Q: What surface does the binder cover on this target, a DUF4314 domain-containing protein from the Parcubacteria group?

A: The binder, an antibody Fv, is modelled over a patch of strands, loops and a short stretch of helix, where aromatic and aliphatic side chains lie among polar and charged ones. All structures and changes in binding here are computed, not measured.

Q: Here is the target sequence: MPTFLSDVPWEKLRVGQKVRSVLGNIGIITKLFMDRGEPTIEIRWEGIEHSSVIYHYWGEHIIFEEKL

And here is the starting design: VH: QVQLQQSGAELMKPGASVKISCKATGYTFTRRPMAWVKQRPGHGLEWIGEIKLKNGLTNYNEKFKGKATFTADTSSNTAYMQLSSLTSEDSAVYYCARPTKYIQGYAYWGQGTTLTVSS VL: DIQMTQTTSSLSASLGDRVTISCRASQDIIGELNWYQQKPDGTVKLLIYYAAFLHSGVPSRFSGSGSGTDYSLTISNLEQEDIATYFCQQDFTTSWTFGGGTKLEIK

The two are predicted to dock like this:
Amino acid sequence: MPTFLSDVPWEKLRVGQKVRSVLGNIGIITKLFMDRGEPTIEIRWEGIEHSSVIYHYWGEHIIFEEKL
Amino acid sequence: QVQLQQSGAELMKPGASVKISCKATGYTFTRRPMAWVKQRPGHGLEWIGEIKLKNGLTNYNEKFKGKATFTADTSSNTAYMQLSSLTSEDSAVYYCARPTKYIQGYAYWGQGTTLTVSS
Amino acid sequence: DIQMTQTTSSLSASLGDRVTISCRASQDIIGELNWYQQKPDGTVKLLIYYAAFLHSGVPSRFSGSGSGTDYSLTISNLEQEDIATYFCQQDFTTSWTFGGGTKLEIK
């Protein structure tokens, strides 16, 4: 069973960690910040010019590719 | 099953304020926020913003800052949106909506509250 | 903000038809797109999430597809109850936006 990004404790996330969308896109965490108190993640996707910005709890469709 | 029940239609005069409620039943408030959405005839759906019900933190669409104010009462499982300084541009149907665990998108919607602002 | 464009605002089709409703994003959103149905009485339901996943209780005649900037909702074997307006919505960023909607009528 893969580890979803939303299931990784916020405090263990780091810039540079690898993720994958459920559709197979490869991404890297490029920013971790609080958006008005809400843990928020910026992800740069391979081959895609723009980054996605999601709340940590929305990361239920993003696979965490690093060993915890 | 979560249900979102909104307060009834409002007829208001320009310059007044109105408060619309959205009561959740069948489930307690979750980590995921409650969103508010505006629909004017011919303008589609417009995201107003959201409130995280556990801690009261809000995120507003810049367009609605100063117009909309969100609050919540966790003891009654009810979210509120206040619209201030009403104009005819505020005449719309307003929805509350929320996601559920593991599903992107707004899986639950209130029935809508019609606001009419007329002189 | 990411603009979501549904160029067809209104569409007429016959019962039993296959219809396709298009949605274009102003940038690549990697399938982070949802579809909603709004009935004439105002009731809104989630149909499709993450471009292609069918929400629980939605008839299998609904399907979603697309990638990058171009997405589609397809309704096979059109039924009377499918009279509605269909909206796409992106959640690629925290500044969520909707398409303008496509009103479907049965002729």

Numbering runs sequentially along each chain, not by an antibody scheme, and binder residues are marked VH or VL. What comes of the first round, VL I30->W with VL E32->H?

A: The pair ranks lower, so the starting design remains the running best. Both substitutions bring in rings, and one removes a negative charge. Neither design can be placed reliably on the target, so contacts cannot explain the drop.

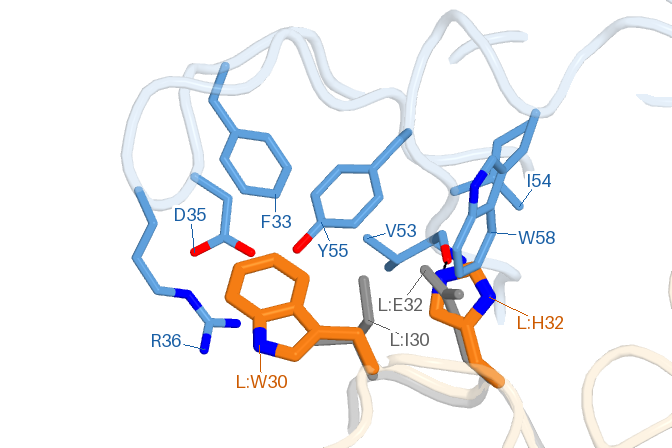
VL I30->W and VL E32->H are shown with the old binder laid onto the new pose, old side chains in gray, new ones in orange, and target residues including V53, Y55 and W58 in blue. These views use one predicted model apiece and draw its polar contacts as dashes; some don't hold up in repeat predictions, and the text doesn't count them.

Q: What about VL T94->F?

A: It is predicted to weaken binding and is dropped. A small polar side chain in CDR-L3 becomes a bulky aromatic one, but the placement is still too uncertain to show why that hurts.

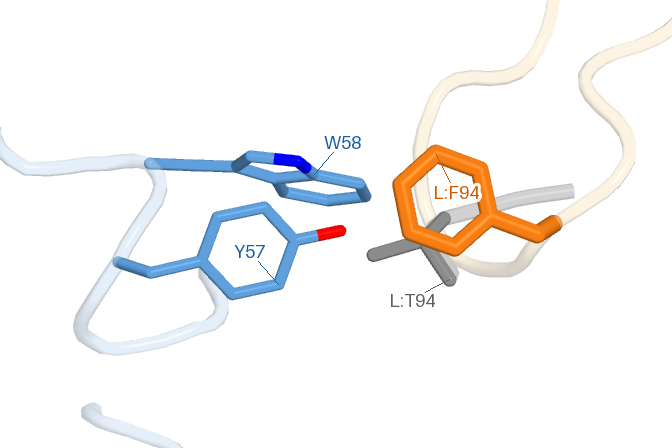
VL T94->F is shown with target Y57 and W58, the old binder laid onto the new pose.

Q: How do VL E32->Q and VL Y50->W fare together?

A: They rank about level with the start and are not kept. The model does now settle on a pose, with VL W50 against target S21 and H61 and VL Q32 grazing target S52 and I54, but these contacts bring no clear advantage.

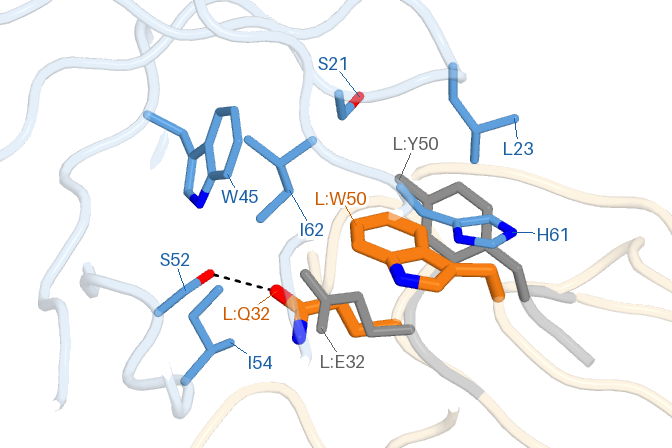
VL E32->Q and VL Y50->W appear with target S21, S52, I54 and H61.

Q: And VH K52->F, in CDR-H2?

A: It is predicted to be harmless but no help. The new ring lies against target E38, Y55 and Y57, perhaps trading a useful positive charge for aromatic contact. The starting design stays.

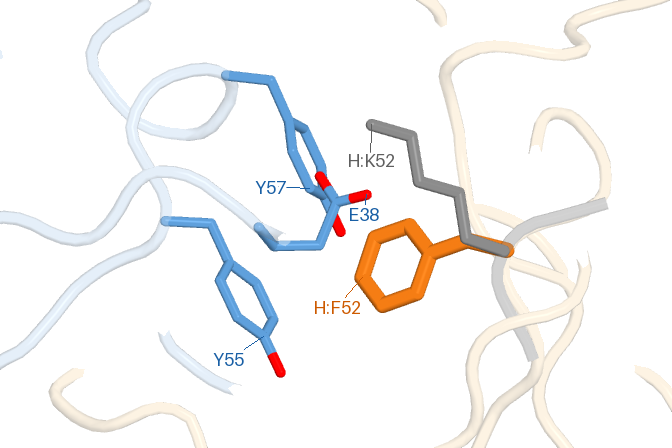
VH K52->F appears with target E38, Y55 and Y57.

Q: What does VH P99->R do?

A: It is predicted to strengthen binding and becomes the running best. Where the start has no dependable pose, this design rests the CDR-H3 arginine against target W58. Arginine can lie well along an aromatic face, though releasing the loop from proline's constraint may matter as much.

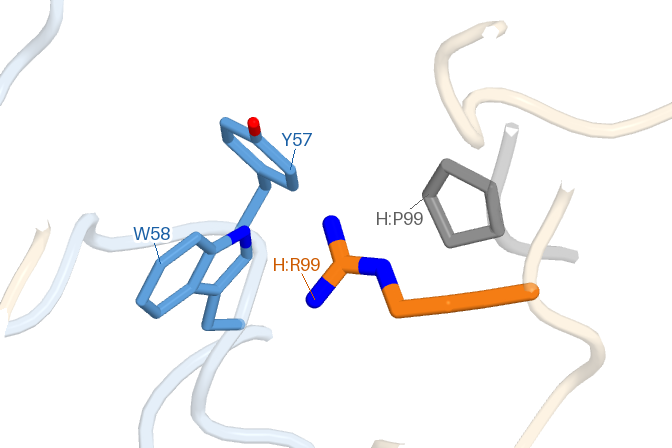
VH P99->R is shown beside target Y57 and W58.

Q: On that background, what about VL D91->Q with VL T94->E?

A: The ranking hardly moves, and neither is kept. VL Q91 loses the aspartate's faint contact with target W58. VL T94 hydrogen-bonds to target D35, pairs backbones with target V53, and lies against target V53, I54, Y55 and W58. Glutamate keeps only the W58 contact and puts a like charge near D35. VL I30 gains contact with target N25, but the contacts do not really explain why the losses cost so little.

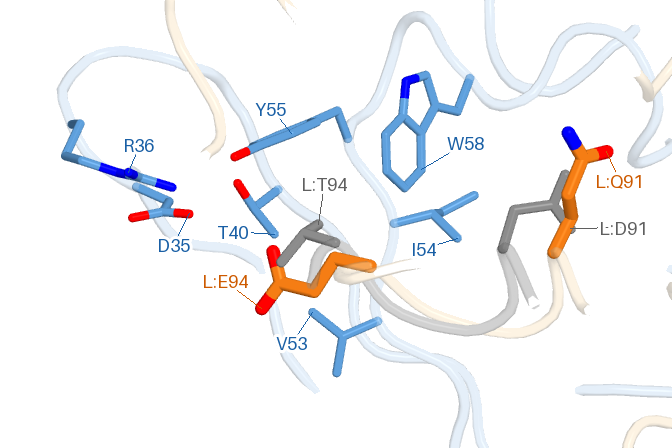
VL D91->Q and VL T94->E appear with target D35, V53, I54, Y55 and W58.

Q: What happens with VH L57->G?

A: It is predicted to be harmless, and the running best stands. The leucine only brushes target E38, so there is probably little to lose. Elsewhere, VH K52 shifts its packing from target Y57 to E38.

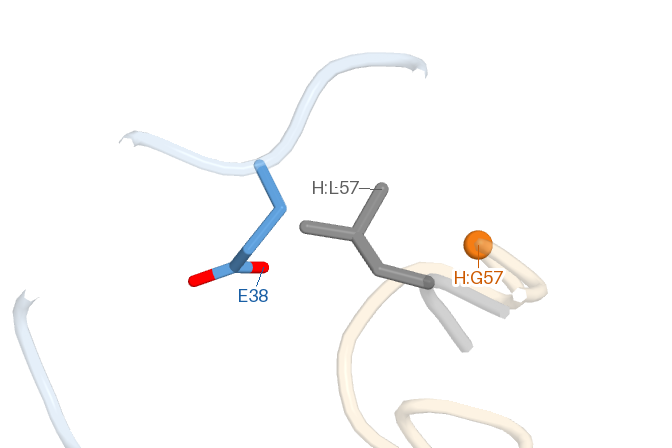
VH L57->G is shown with target E38.

Q: And VH L57->I?

A: It also ranks about the same and is set aside. Isoleucine skims target R36, G37 and E38, apparently sitting no more snugly than leucine.

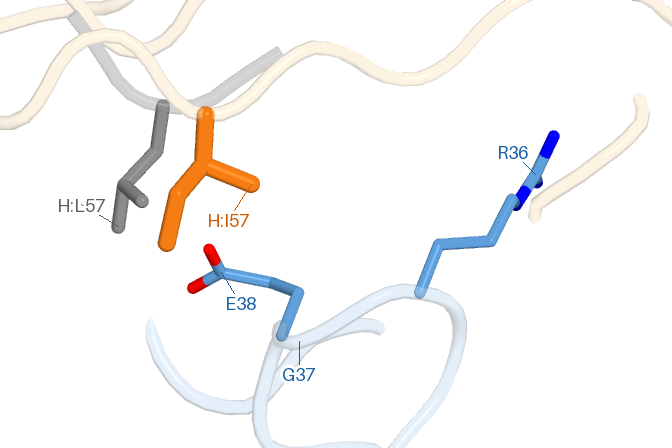
VH L57->I is shown with target R36, G37 and E38.

Q: How does VH Y102->R with VL W96->P compare?

A: Predicted binding is essentially unchanged, and neither is carried forward. VH R102 preserves the tyrosine's contact with target F4 and its backbone hydrogen bond to target E60. VL P96 gives up the tryptophan's contact with target W58, which suggests that contact is dispensable in this design.

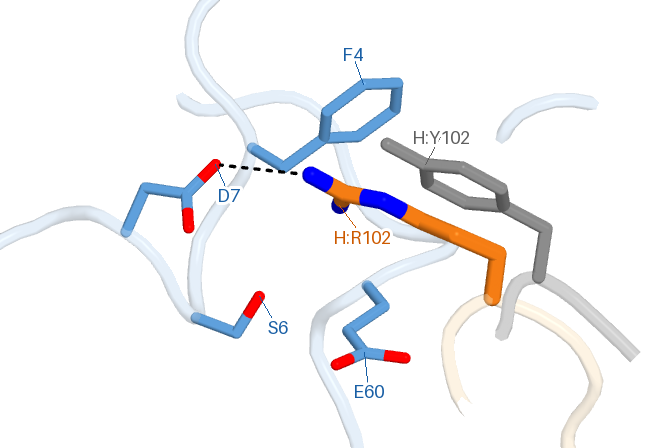
VH Y102->R appears with target F4, S6, D7 and E60.

Q: What about VH Q104->P with VL E32->F?

A: This round ranks far higher, and both substitutions enter the running best. VL E32 hydrogen-bonds to target H61, whereas phenylalanine nestles against target S21, W45 and H61. VH P104 stays against H61 but loses the glutamine's hydrogen bonds to it and to the backbone of target W58. Nearby, VL I30 reaches target N25, and the VL F92 backbone bonds to target S52. This ring-rich patch seems to prefer nonpolar packing, though neither substitution can be credited alone.

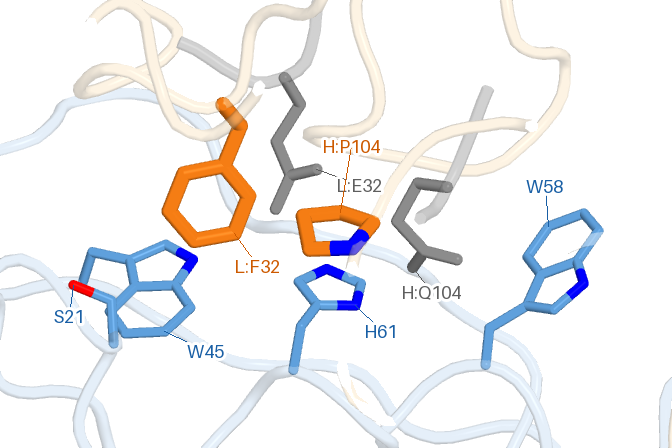
VH Q104->P and VL E32->F appear with target S21, W45, W58 and H61.

Q: What follows from VL F32->D with VL W96->R?

A: They are predicted to weaken binding greatly and are rejected. The old rings meet target S21, W45 and H61 from VL 32, and target W58 from VL 96. With charges in their place, the model no longer finds a reliable pose. Lost packing and the cost of burying charge are plausible causes, but each position's share is unknown.

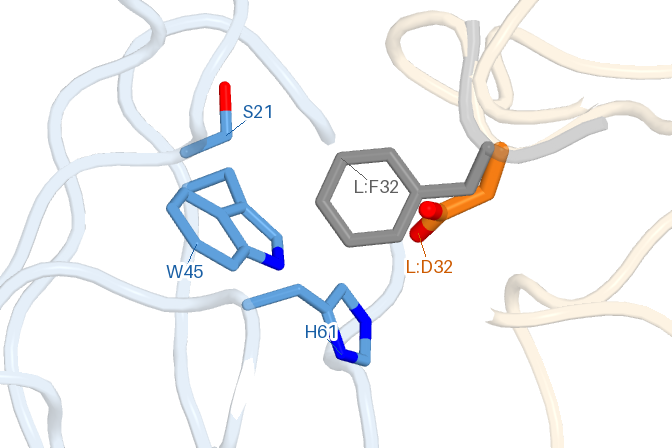
VL F32->D is shown with target S21, W45 and H61.

Q: And VL F92->Y with VL T94->S?

A: The pair is expected to hurt and is dropped. VL Y92 still touches target W45, S51 and S52, but swaps a backbone hydrogen bond to S52 for a bond to the backbone of target H50. VL S94 keeps the backbone pairing with target V53 and adds a bond to the backbone of target Y55, yet loses target I54. The new polar contacts may not repay what is lost.

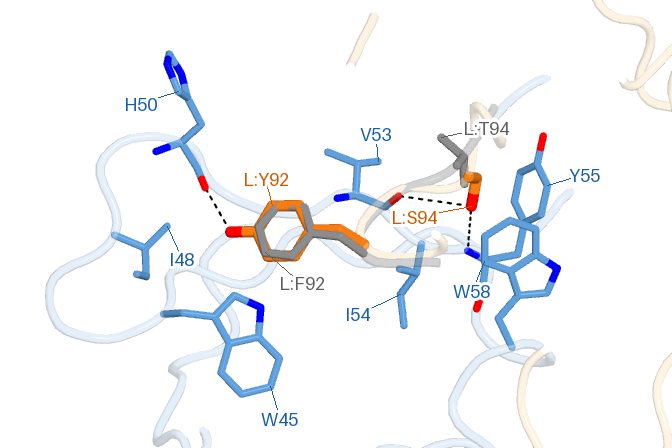
VL F92->Y and VL T94->S appear with target W45, H50, V53, I54 and Y55.

Q: How does VL Y50->R fare?

A: It probably ranks lower, so tyrosine stays. The ring covers target V22, L23 and H61, and the residue hydrogen-bonds to the H61 backbone. Arginine keeps V22 and bonds to H61 but loses L23. Despite added contacts elsewhere, a charged group may suit this aliphatic loop less well.

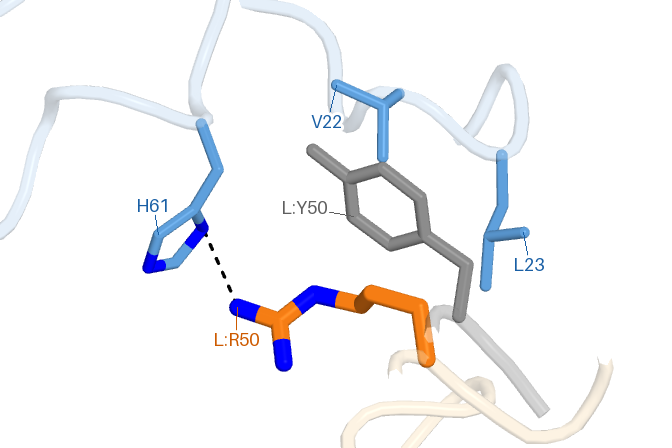
VL Y50->R is shown with target V22, L23 and H61.

Q: What of VH L57->M with VL T94->I?

A: Together they are predicted to be helpful, and both join the running best. VH M57 settles against target G37, where leucine only grazes target E38. VL I94 keeps threonine's backbone bond to target V53 and its contacts with target I54 and Y55, while adding packing against V53 and W58. VH E50 also gains contact with target Y57. Isoleucine, branched like threonine but nonpolar, plausibly fits this hydrophobic stretch better, although the methionine may contribute too.

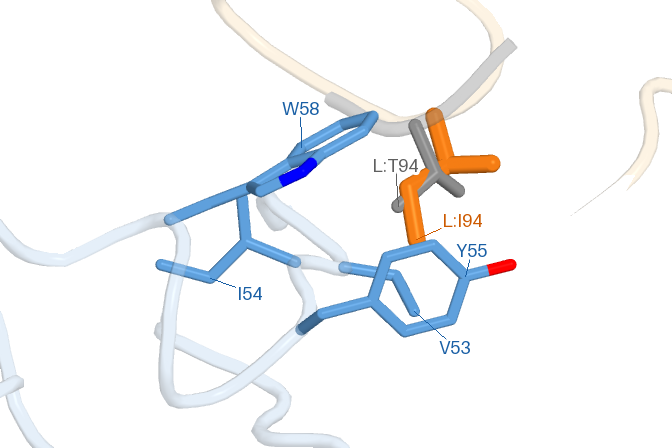
VL T94->I is shown with target V53, I54, Y55 and W58.

Q: What does VH R99->Y do?

A: It ranks about the same, so arginine remains. By now the arginine only skirts target Y57, W58, E60 and H61. Tyrosine presses more closely on W58 and H61, but VH E50 loses its hold on target W58, so gains and losses may cancel. The earlier benefit here may therefore owe more to removing proline than to adding charge.

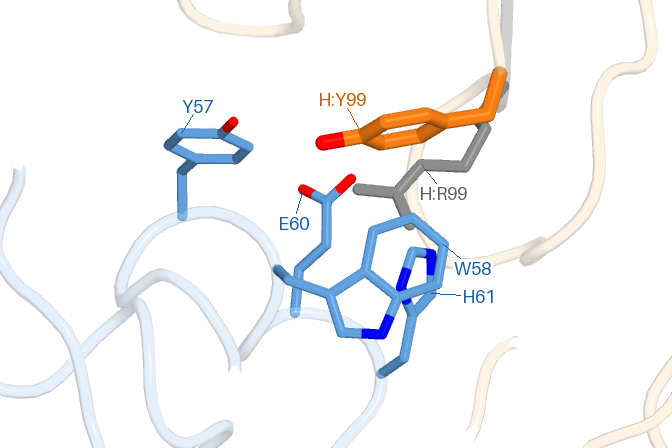
VH R99->Y appears with target Y57, W58, E60 and H61.

Q: And VL F92->A?

A: It is predicted to be harmful and is not kept. Alanine retains the backbone hydrogen bond to target S52 but loses the ring's packing against target W45, I48, S51 and S52. As a lone substitution, it points to the value of the side chain itself.

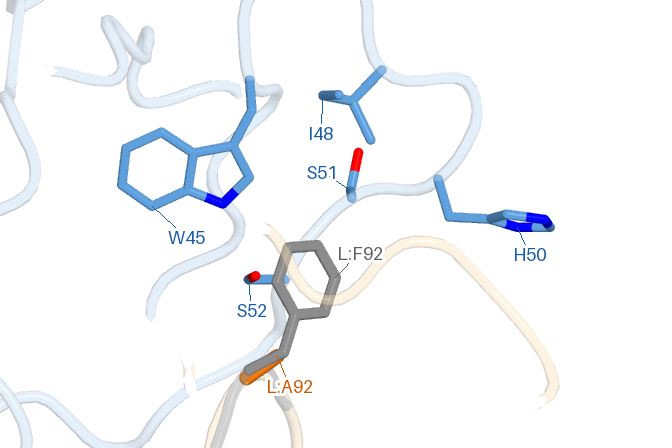
VL F92->A appears with target W45, I48, S51 and S52.

Q: Which design is best overall?

A: The one carrying VH L57->M, P99->R and Q104->P with VL E32->F and T94->I. It ranks far higher than the start, and its interface is predicted with confidence.

Its sequence is: VH: QVQLQQSGAELMKPGASVKISCKATGYTFTRRPMAWVKQRPGHGLEWIGEIKLKNGMTNYNEKFKGKATFTADTSSNTAYMQLSSLTSEDSAVYYCARRTKYIPGYAYWGQGTTLTVSS VL: DIQMTQTTSSLSASLGDRVTISCRASQDIIGFLNWYQQKPDGTVKLLIYYAAFLHSGVPSRFSGSGSGTDYSLTISNLEQEDIATYFCQQDFTISWTFGGGTKLEIK

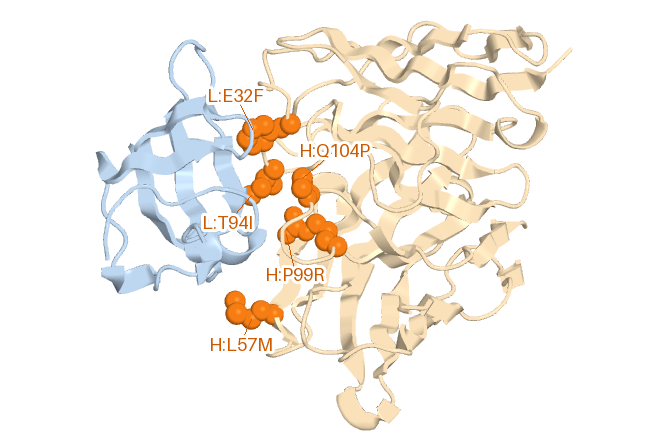
The whole final complex shows the target in pale blue, the binder in pale orange, and side chains that differ from the start as orange spheres.

Q: What does this target want from a binder?

A: The predictions favor nonpolar cover around target W45, from phenylalanines at VL 32 and VL 92, with VL I30 alongside. They favor isoleucine at VL 94, pairing backbones with target V53 and reaching target I54, Y55 and W58, and probably tyrosine at VL 50 over target V22 and L23. At VH 99, arginine or tyrosine serves. Proline at VH 104 and methionine at VH 57 fit too, though their support, like that for VL F32 and VL I94, comes from paired substitutions.

Polar contacts complete the modelled interface, mostly untested: VH E50 hydrogen-bonds to target Y57 and W58, while VH R32, K52 and E62 form salt bridges with target E60, E38 and R36, respectively.

The predictions argue against proline at VH 99, trimming VL 92 to alanine, combining VL Y92 with VL S94, and probably arginine at VL 50. Above all, they disfavor replacing the rings at VL 32 and VL 96 together with charged side chains.